Scientist: The target is pyridoxamine 5'-phosphate oxidase from an unclassified Frigoribacterium.

Target sequence: MTRDDCWRQLRRGHFGRLAMGRGPSIEIFPINYTADGQTIFLRTSVGTKTALVGASPWVGFEIDGVDDGWTWSVVVKGPLRRLVTSADLEVASELDLRSAAPGTKDQLMSIDAVSVTGRRFRSLL

Starting minibinder: MSEDEFESVLPRLWQAVQDGKFESEEELKKAFDKQIKEAPDFKDRFKRFYRIYLEEYRELKAQ

Modelled complex:
């Protein structure tokens, strides 16, 4: 898969898996997202806040699907950071990552894509 | 520099920022300038990530 193919799939999707290390352990979180061609934007309400206390970790983010008998996957790697500035919040608002309900304590985050790798193979099933 | 080398350098530099290995913003800039000098084809990408790394460095220092 080309880089353009990868970002096409990332922009189409809205659900993926965030992977991060925590000492000797690896945590994987299902998470809603949106993408803008260089950055993955995330909203989380559980677990991820604890993983980010005091650090901005290097993470992986994965999506996959099946199109016309082909299985594909895209993996993004880069730093995970909290979105806290007014400019960041404006971008997140335009991407419809805002909390839908009053009192929701979701955290907005981003992954700056350093690595984007796509794989594709014929689905036999 | 290959794409694989680029993708291995940036996480190492990120960890160095998290570990407080840079004593000043000038040290961080020198580390990125070294990479740009060694890999001019990746200059624009290193400059983009330098701004992100600098922001993180400043946030850690403000803690």
């Amino acid at each position: 898969m080309t880089r353009d193919d990868c970002w096409r799939q990332l922009r189409r999707g809205h659900f993926g898996r965030l992977a991060m290390g925590r000492g000797p352990s690896i945590e994987i979180f299902p998470i809603n997202y949106t993408a803008d061609g260089q950055t993955i934007f995330l909203r989380t309400s559980v677990g991820t806040k604890t993983a980010l206390v005091g650090a901005s970790p290097w993470v992986g983010f994965e999506i996959d699907g099946v199109d016309d008998g082909w299985t594909w996957s895209v993996v993004v790697k880069g730093p995970l950071r909290r979105l806290v500035t007014s400019a960041d919040l404006e971008v997140a608002s335009e991407l419809d990552l805002r909390s839908a309900a009053p009192g929701t304590k979701d955290q907005l985050m981003s992954i700056d894509a350093v690595s984007v790798t796509g794989r594709r193979f014929r689905s036999l099933l | 520099m290959s794409e694989d080398e680029f993708e291995s350098v940036l996480p190492r530099l990120w960890q160095a920022v998290q570990d407080g290995k840079f004593e000043s913003e000038e040290e961080l800039k020198k580390a990125f300038d070294k990479q740009i000098k060694e890999a001019p084809d990746f200059k624009d990408r290193f400059k983009r990530f330098y701004r992100i790394y600098l922001e993180e460095y400043r946030e850690l220092k403000a803690q």

All structures and binding effects here are model predictions, so experiments might show something different.

With the starting design as the reference, what do F49→L and E55→A in the binder's helix 3 do?

Colleague: Predicted affinity falls sharply. F49 rests against target V114, and E55 forms a salt bridge with target R81. The variant gives up both the ring and the charge and has no reliable placement on the target, though either loss could be responsible.

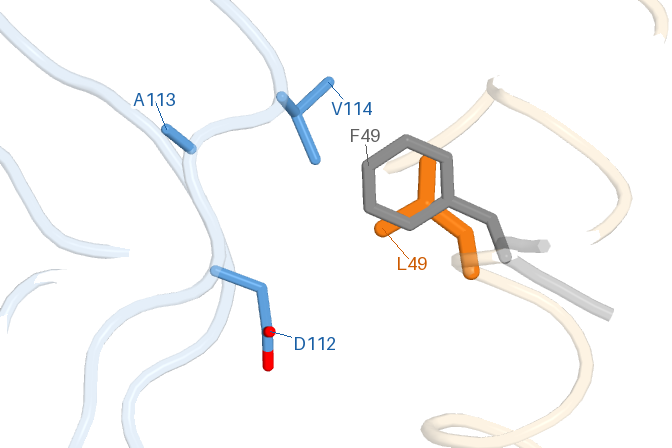
F49→L near target D112, A113 and V114, with the old side chain gray, the new one orange and target residues blue. Only one of the repeated predictions is pictured each time, with dashes for its possible hydrogen bonds; a bond that most other predictions lack is treated as absent in the text.

Scientist: What about W14→Y and Q18→S in helix 1, with Y53→F in helix 3?

Colleague: Computed binding goes far down, and the bound arrangement becomes uncertain. W14 hydrogen-bonds to the target's S56 backbone and lies against its S56, W58, P79 and R81, while Q18 and Y53 only graze the surface. I suspect tyrosine cannot replace the broader indole ring, but that substitution isn't isolated.

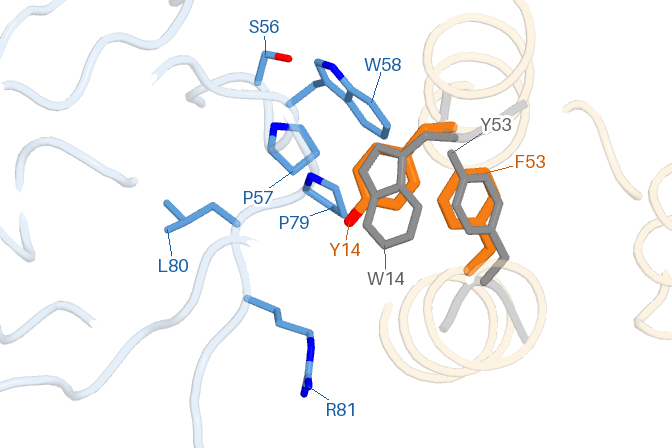
W14→Y and Y53→F beside target S56, W58, P79 and R81.

Scientist: And P11→T, Q18→E and E55→D?

Colleague: Predicted affinity holds about level, so the reference stays. In helix 1, T11 keeps proline's contact with target W58, and E18 gains a hydrogen bond to the target's S56 backbone. The shorter D55 loses the salt bridge to target R81, while binder E7 gains one with target K77. These changes may cancel out.

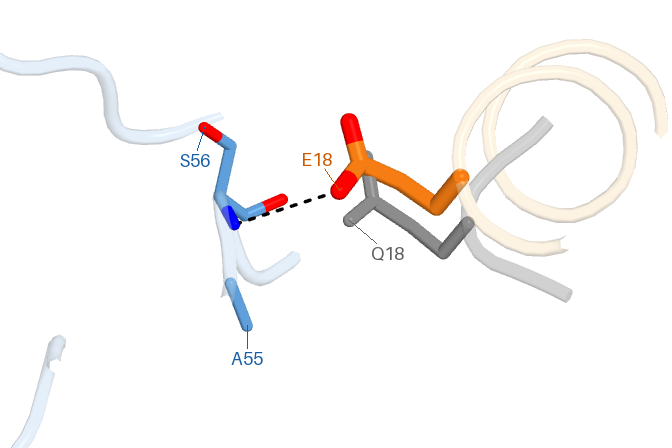
Q18→E next to target A55 and S56.

Scientist: How do R45→E and Y53→W, both in helix 3, fare?

Colleague: They are predicted to impair binding severely. W53 makes fuller contact than tyrosine, meeting target W58 and P79, and E45 loses only a faint touch on target V114. The contacts don't explain the drop.

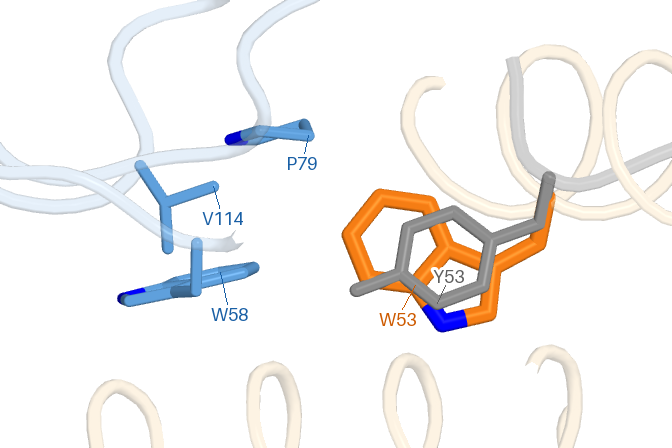
Y53→W with target W58, P79 and V114.

Scientist: Suppose R45→A comes with R48→T, a turn along the helix.

Colleague: Predicted affinity falls steeply, with no dependable model of the complex. In the reference, R48 hydrogen-bonds to target Q38 and R45 skims target V114. The short replacements may lack the reach, and they also remove two positive charges.

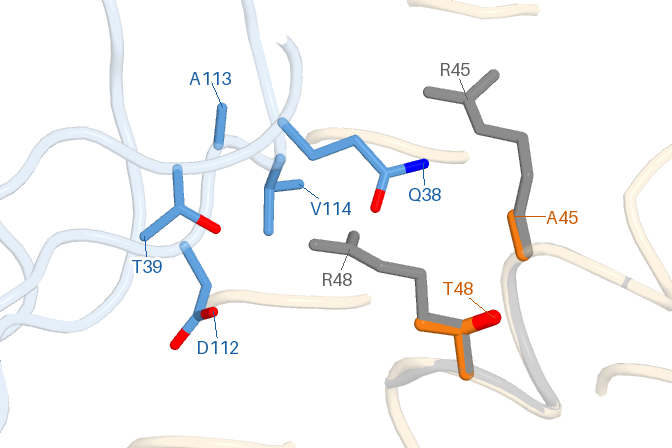
R48→T and R45→A, overlaid on the earlier design's pose, near target Q38 and V114.

Scientist: What happens with Q18→N, R48→K and E55→Q?

Colleague: Computed binding goes up, and this variant becomes the reference. Where Q18 hardly met the target, N18 contacts its A55 and hydrogen-bonds to its S56 backbone. Q55 holds target R81 through a hydrogen bond instead of a salt bridge, and binder E3 pairs with target R3. The gains apparently outweigh the hydrogen bonds lost from position 48 to target Q38 and from E7 to target S115, but no single substitution can take the credit.

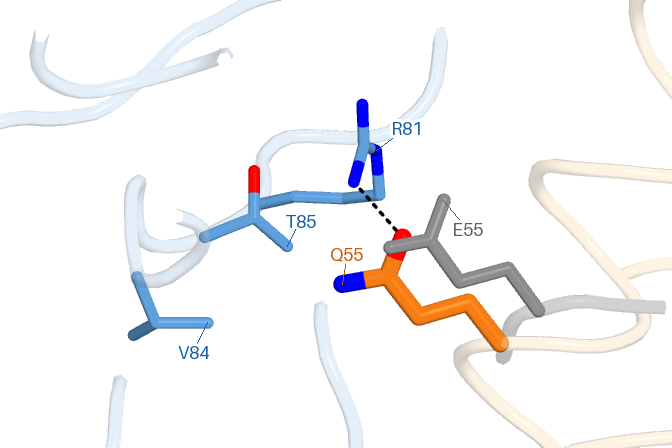
E55→Q alongside target R81, V84 and T85.

Scientist: From there, what about E7→Y in helix 1, plus I52→M and Y53→M in helix 3?

Colleague: Predicted affinity falls a long way, and the binder's position is unresolved. E7's salt bridge with target R3 needs a charge that tyrosine lacks. I52 sits against target R81 and D112, where flexible methionine may fit less snugly.

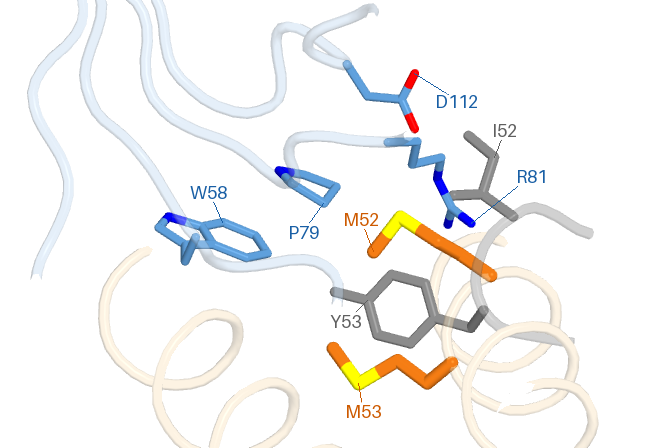
I52→M and Y53→M near target W58, P79, R81 and D112.

Scientist: And E3→W, early in helix 1, with F49→I?

Colleague: The pair is predicted to impair binding greatly, leaving no trustworthy pose. Tryptophan cannot keep E3's salt bridge to target R3, and branched isoleucine may cover target D112 and V114 less well than a flat ring.

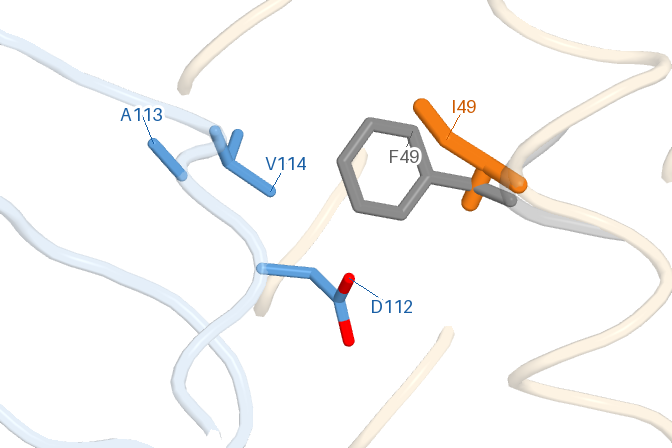
F49→I, superimposed on the earlier design's pose, by target D112, A113 and V114.

Scientist: What comes of L10→F and N18→L in helix 1, with E56→W in helix 3?

Colleague: Computed binding goes down sharply, and the binder shifts. W56 spreads across the target's L52, A55, S56, P57 and L80, while position 10 moves from target V114 to W58. However, positions 14 and 18 both lose their hydrogen bonds to the target's S56 backbone. The added bulk seems to cost the original fit.

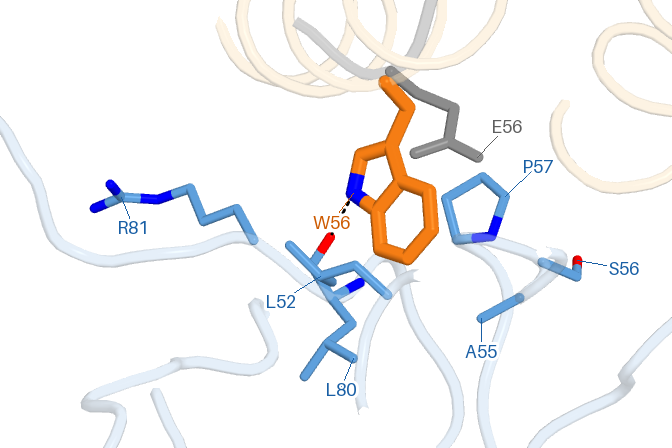
E56→W among target L52, A55, S56, P57 and L80, with the old binder overlaid on the new pose.

Scientist: How about N18→Q, F49→Y and E56→L?

Colleague: There is a large fall in predicted affinity, and no clear docking. N18 and E56 both hydrogen-bond to target S56 in the reference, which leucine's side chain cannot do. Tyrosine may also bring an awkward hydroxyl near target V114.

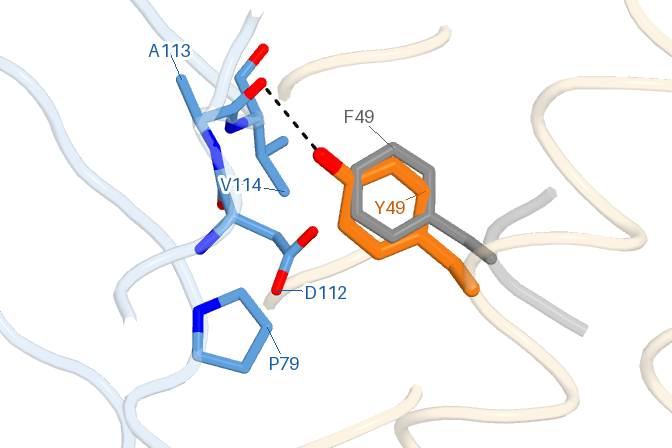
F49→Y beside target P79, D112, A113 and V114.

Scientist: What if E56→L accompanies F49→K?

Colleague: Computed binding again goes far down, without a credible pose. Besides removing E56's hydrogen-bonding group, this puts a charge where F49 covers target V114, probably a poor match for that nonpolar side chain.

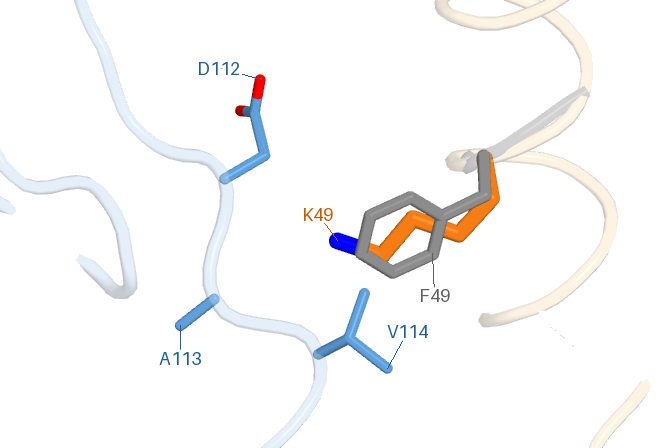
F49→K, placed on the earlier design's pose, near target D112, A113 and V114.

Scientist: Take F6→H in helix 1, with K48→L and E59→R in helix 3.

Colleague: These are predicted to impair binding heavily, and the complex is uncertain. F6 only brushes target V114, K48 scarcely reaches target Q38, and E59 has no stable partner, so the contacts offer little explanation.

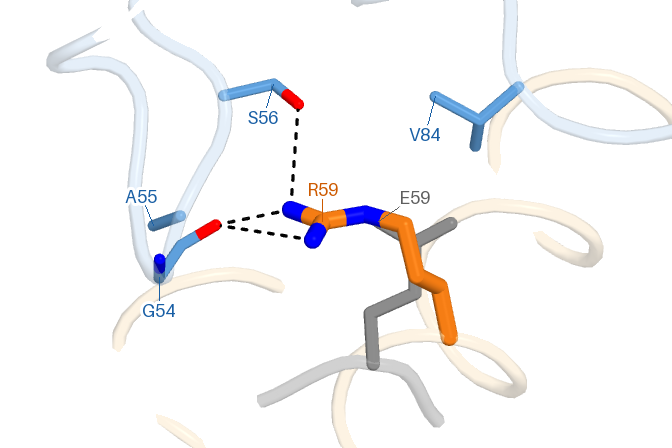
E59→R with target G54, A55, S56 and V84.

Scientist: And K48→E and F49→I, with Q63→N at the binder's tail?

Colleague: Predicted affinity falls greatly, with no settled placement. K48 and Q63 make only marginal contacts, so losing F49's ring from target D112 and V114 is a plausible cause, although the charge reversal could contribute.

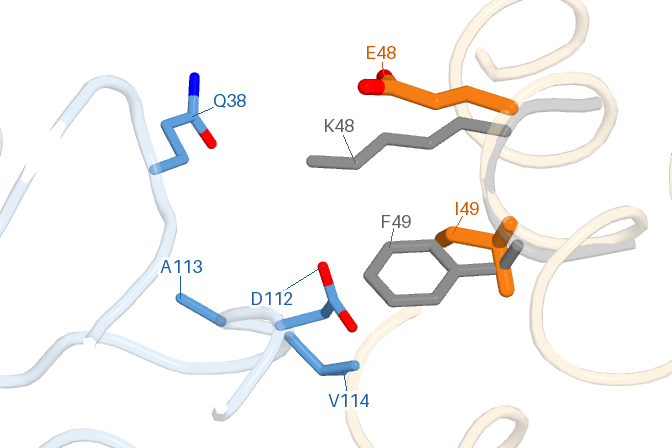
F49→I and K48→E, mapped onto the earlier design's pose, near target Q38, D112 and V114.

Scientist: What do E3→R, E59→Y and Q63→D give?

Colleague: Computed binding goes down steeply. The binder's new arginine sits near target R3, probably turning attraction into repulsion. Y59 gains a hydrogen bond to target R82, but binder W14, I52 and Q55 all lose hold of target R81.

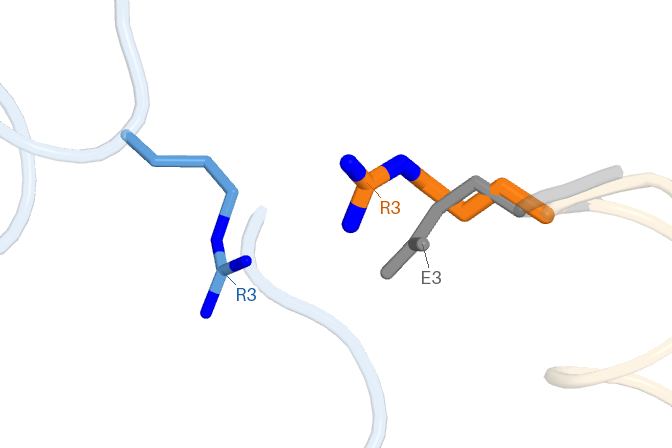
Binder E3→R beside the target's R3.

Scientist: How does the variant with E3→K, E7→T and E56→A do?

Colleague: Its predicted affinity falls drastically, and it cannot be placed with confidence. Both glutamates that pair with target R3 are gone, as is the side chain that hydrogen-bonds to target S56. Any of these losses may matter.

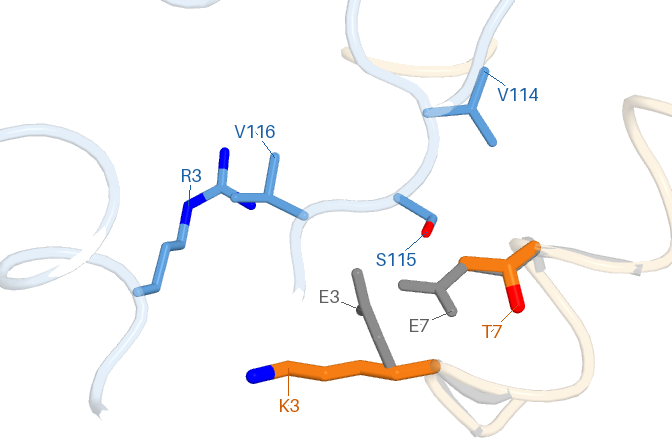
E7→T and E3→K near target R3, V114 and S115.

Scientist: What about P11→L, E56→S and Q63→L?

Colleague: Computed binding is essentially unchanged, and the reference stands. L11 still leans on target W58, but the new serine has no lasting contact, and several contacts with target R81 disappear. In possible compensation, binder E7 engages target K77 and S115, and R45 hydrogen-bonds to the target's V114 backbone.

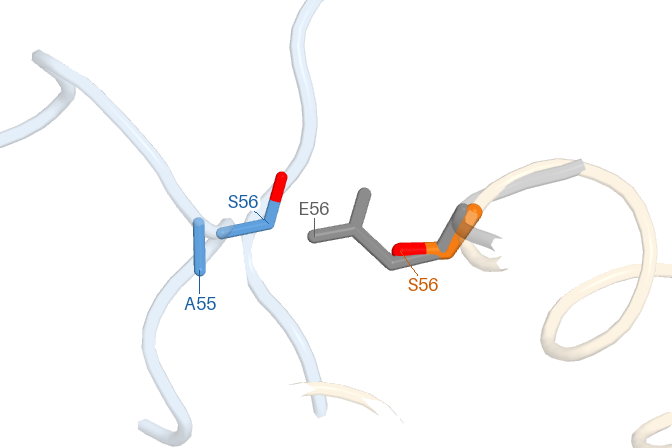
Binder E56→S next to target A55 and S56.

Scientist: And W14→T, K48→A and E59→W?

Colleague: That combination is predicted to impair binding strongly, with no convincing pose. Of the replaced residues, only W14 makes extensive contact, and threonine is probably too small to span the target's S56, W58, P79 and R81.

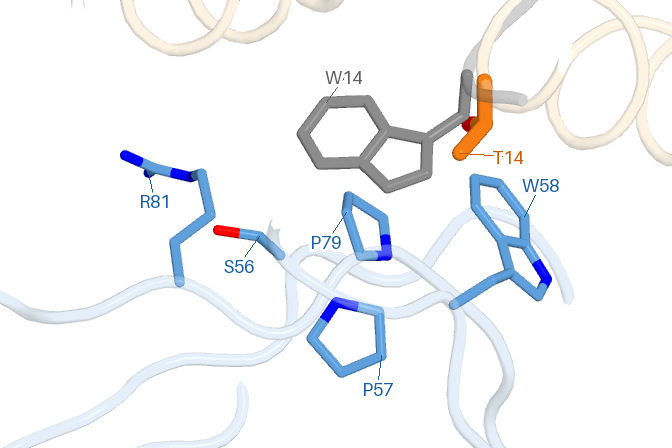
W14→T, set onto the earlier design's pose, by target S56, W58, P79 and R81.

Scientist: What follows from E7→T, W14→Y and Q63→I?

Colleague: Predicted affinity falls far below the reference, and the binding geometry is unclear. Tyrosine may again miss tryptophan's hydrogen bond to the target's S56 backbone, though removing E7's salt bridge to target R3 clouds that reading.

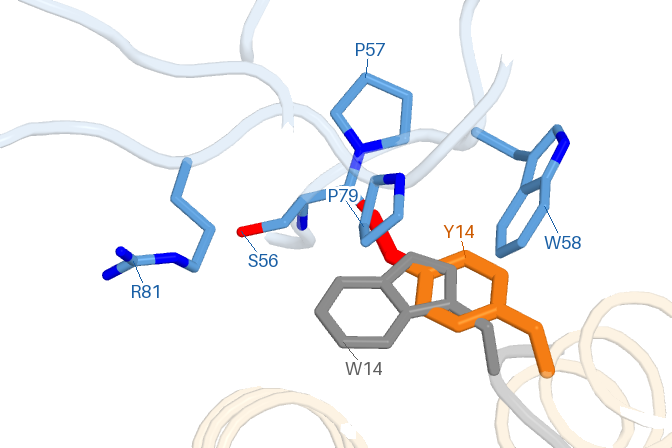
W14→Y amid target S56, P57, W58, P79 and R81.

Scientist: How about P11→R and E56→R?

Colleague: Predicted affinity rises sharply, making this the reference. R11 lies against target W58 as proline did, and arginine generally suits an aromatic face. R56 trades glutamate's hydrogen bonds with target S56 for one to the target's A55 backbone, while still touching S56. Binder N18 also bonds to that A55 backbone, and E7 gains a salt bridge with target K77 and a hydrogen bond to target S115. Some packing on target A55 is lost. Arginine's ability to donate hydrogen bonds to backbone carbonyls may help, but the two substitutions' effects cannot be separated.

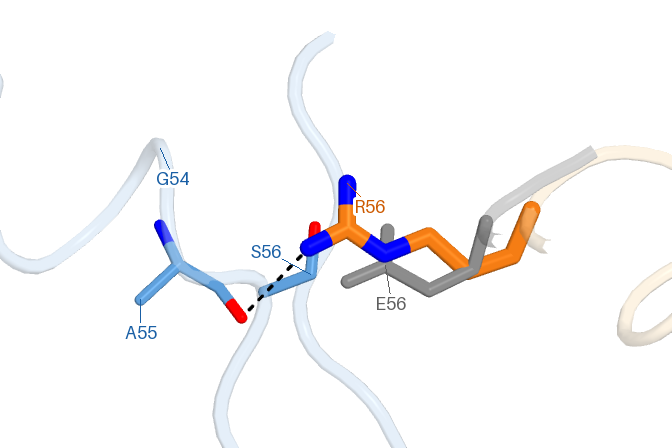
E56→R beside target G54, A55 and S56.

Scientist: Which design is best overall?

Colleague: This last one, with predicted affinity far above the start. It carries P11→R, Q18→N, R48→K, E55→Q and E56→R.

Final sequence: MSEDEFESVLRRLWQAVNDGKFESEEELKKAFDKQIKEAPDFKDRFKKFYRIYLQRYRELKAQ

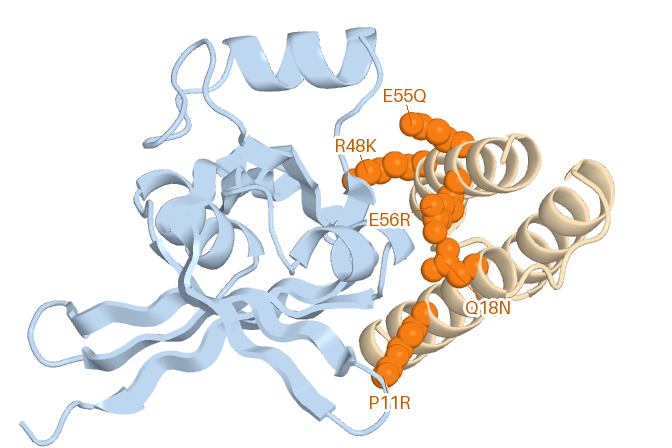
The whole final complex, with the target pale blue, the binder pale orange and side chains that differ from the start as orange spheres.

Scientist: So what does this target want from a binder?

Colleague: The predictions favor a nonpolar core on helices 1 and 3. W14 covers target S56, W58, P79 and R81; F49 covers target D112 through V114; F6 and L10 meet target V114; and I52 rests on target R81 and D112.

Around that core, they favor polar side chains: glutamate at 7 for target K77 and S115, asparagine at 18 for the target's A55 and S56 backbone, and arginines at 11 and 56 together, by target W58 and A55. Position 11 tolerates varied side chains, and 55 need not be charged.

They disfavor replacing W14 or F49, even with tyrosine, putting a positive charge at position 3 near target R3, and using large nonpolar residues at 56. Since every variant combines substitutions, each of these preferences remains an inference.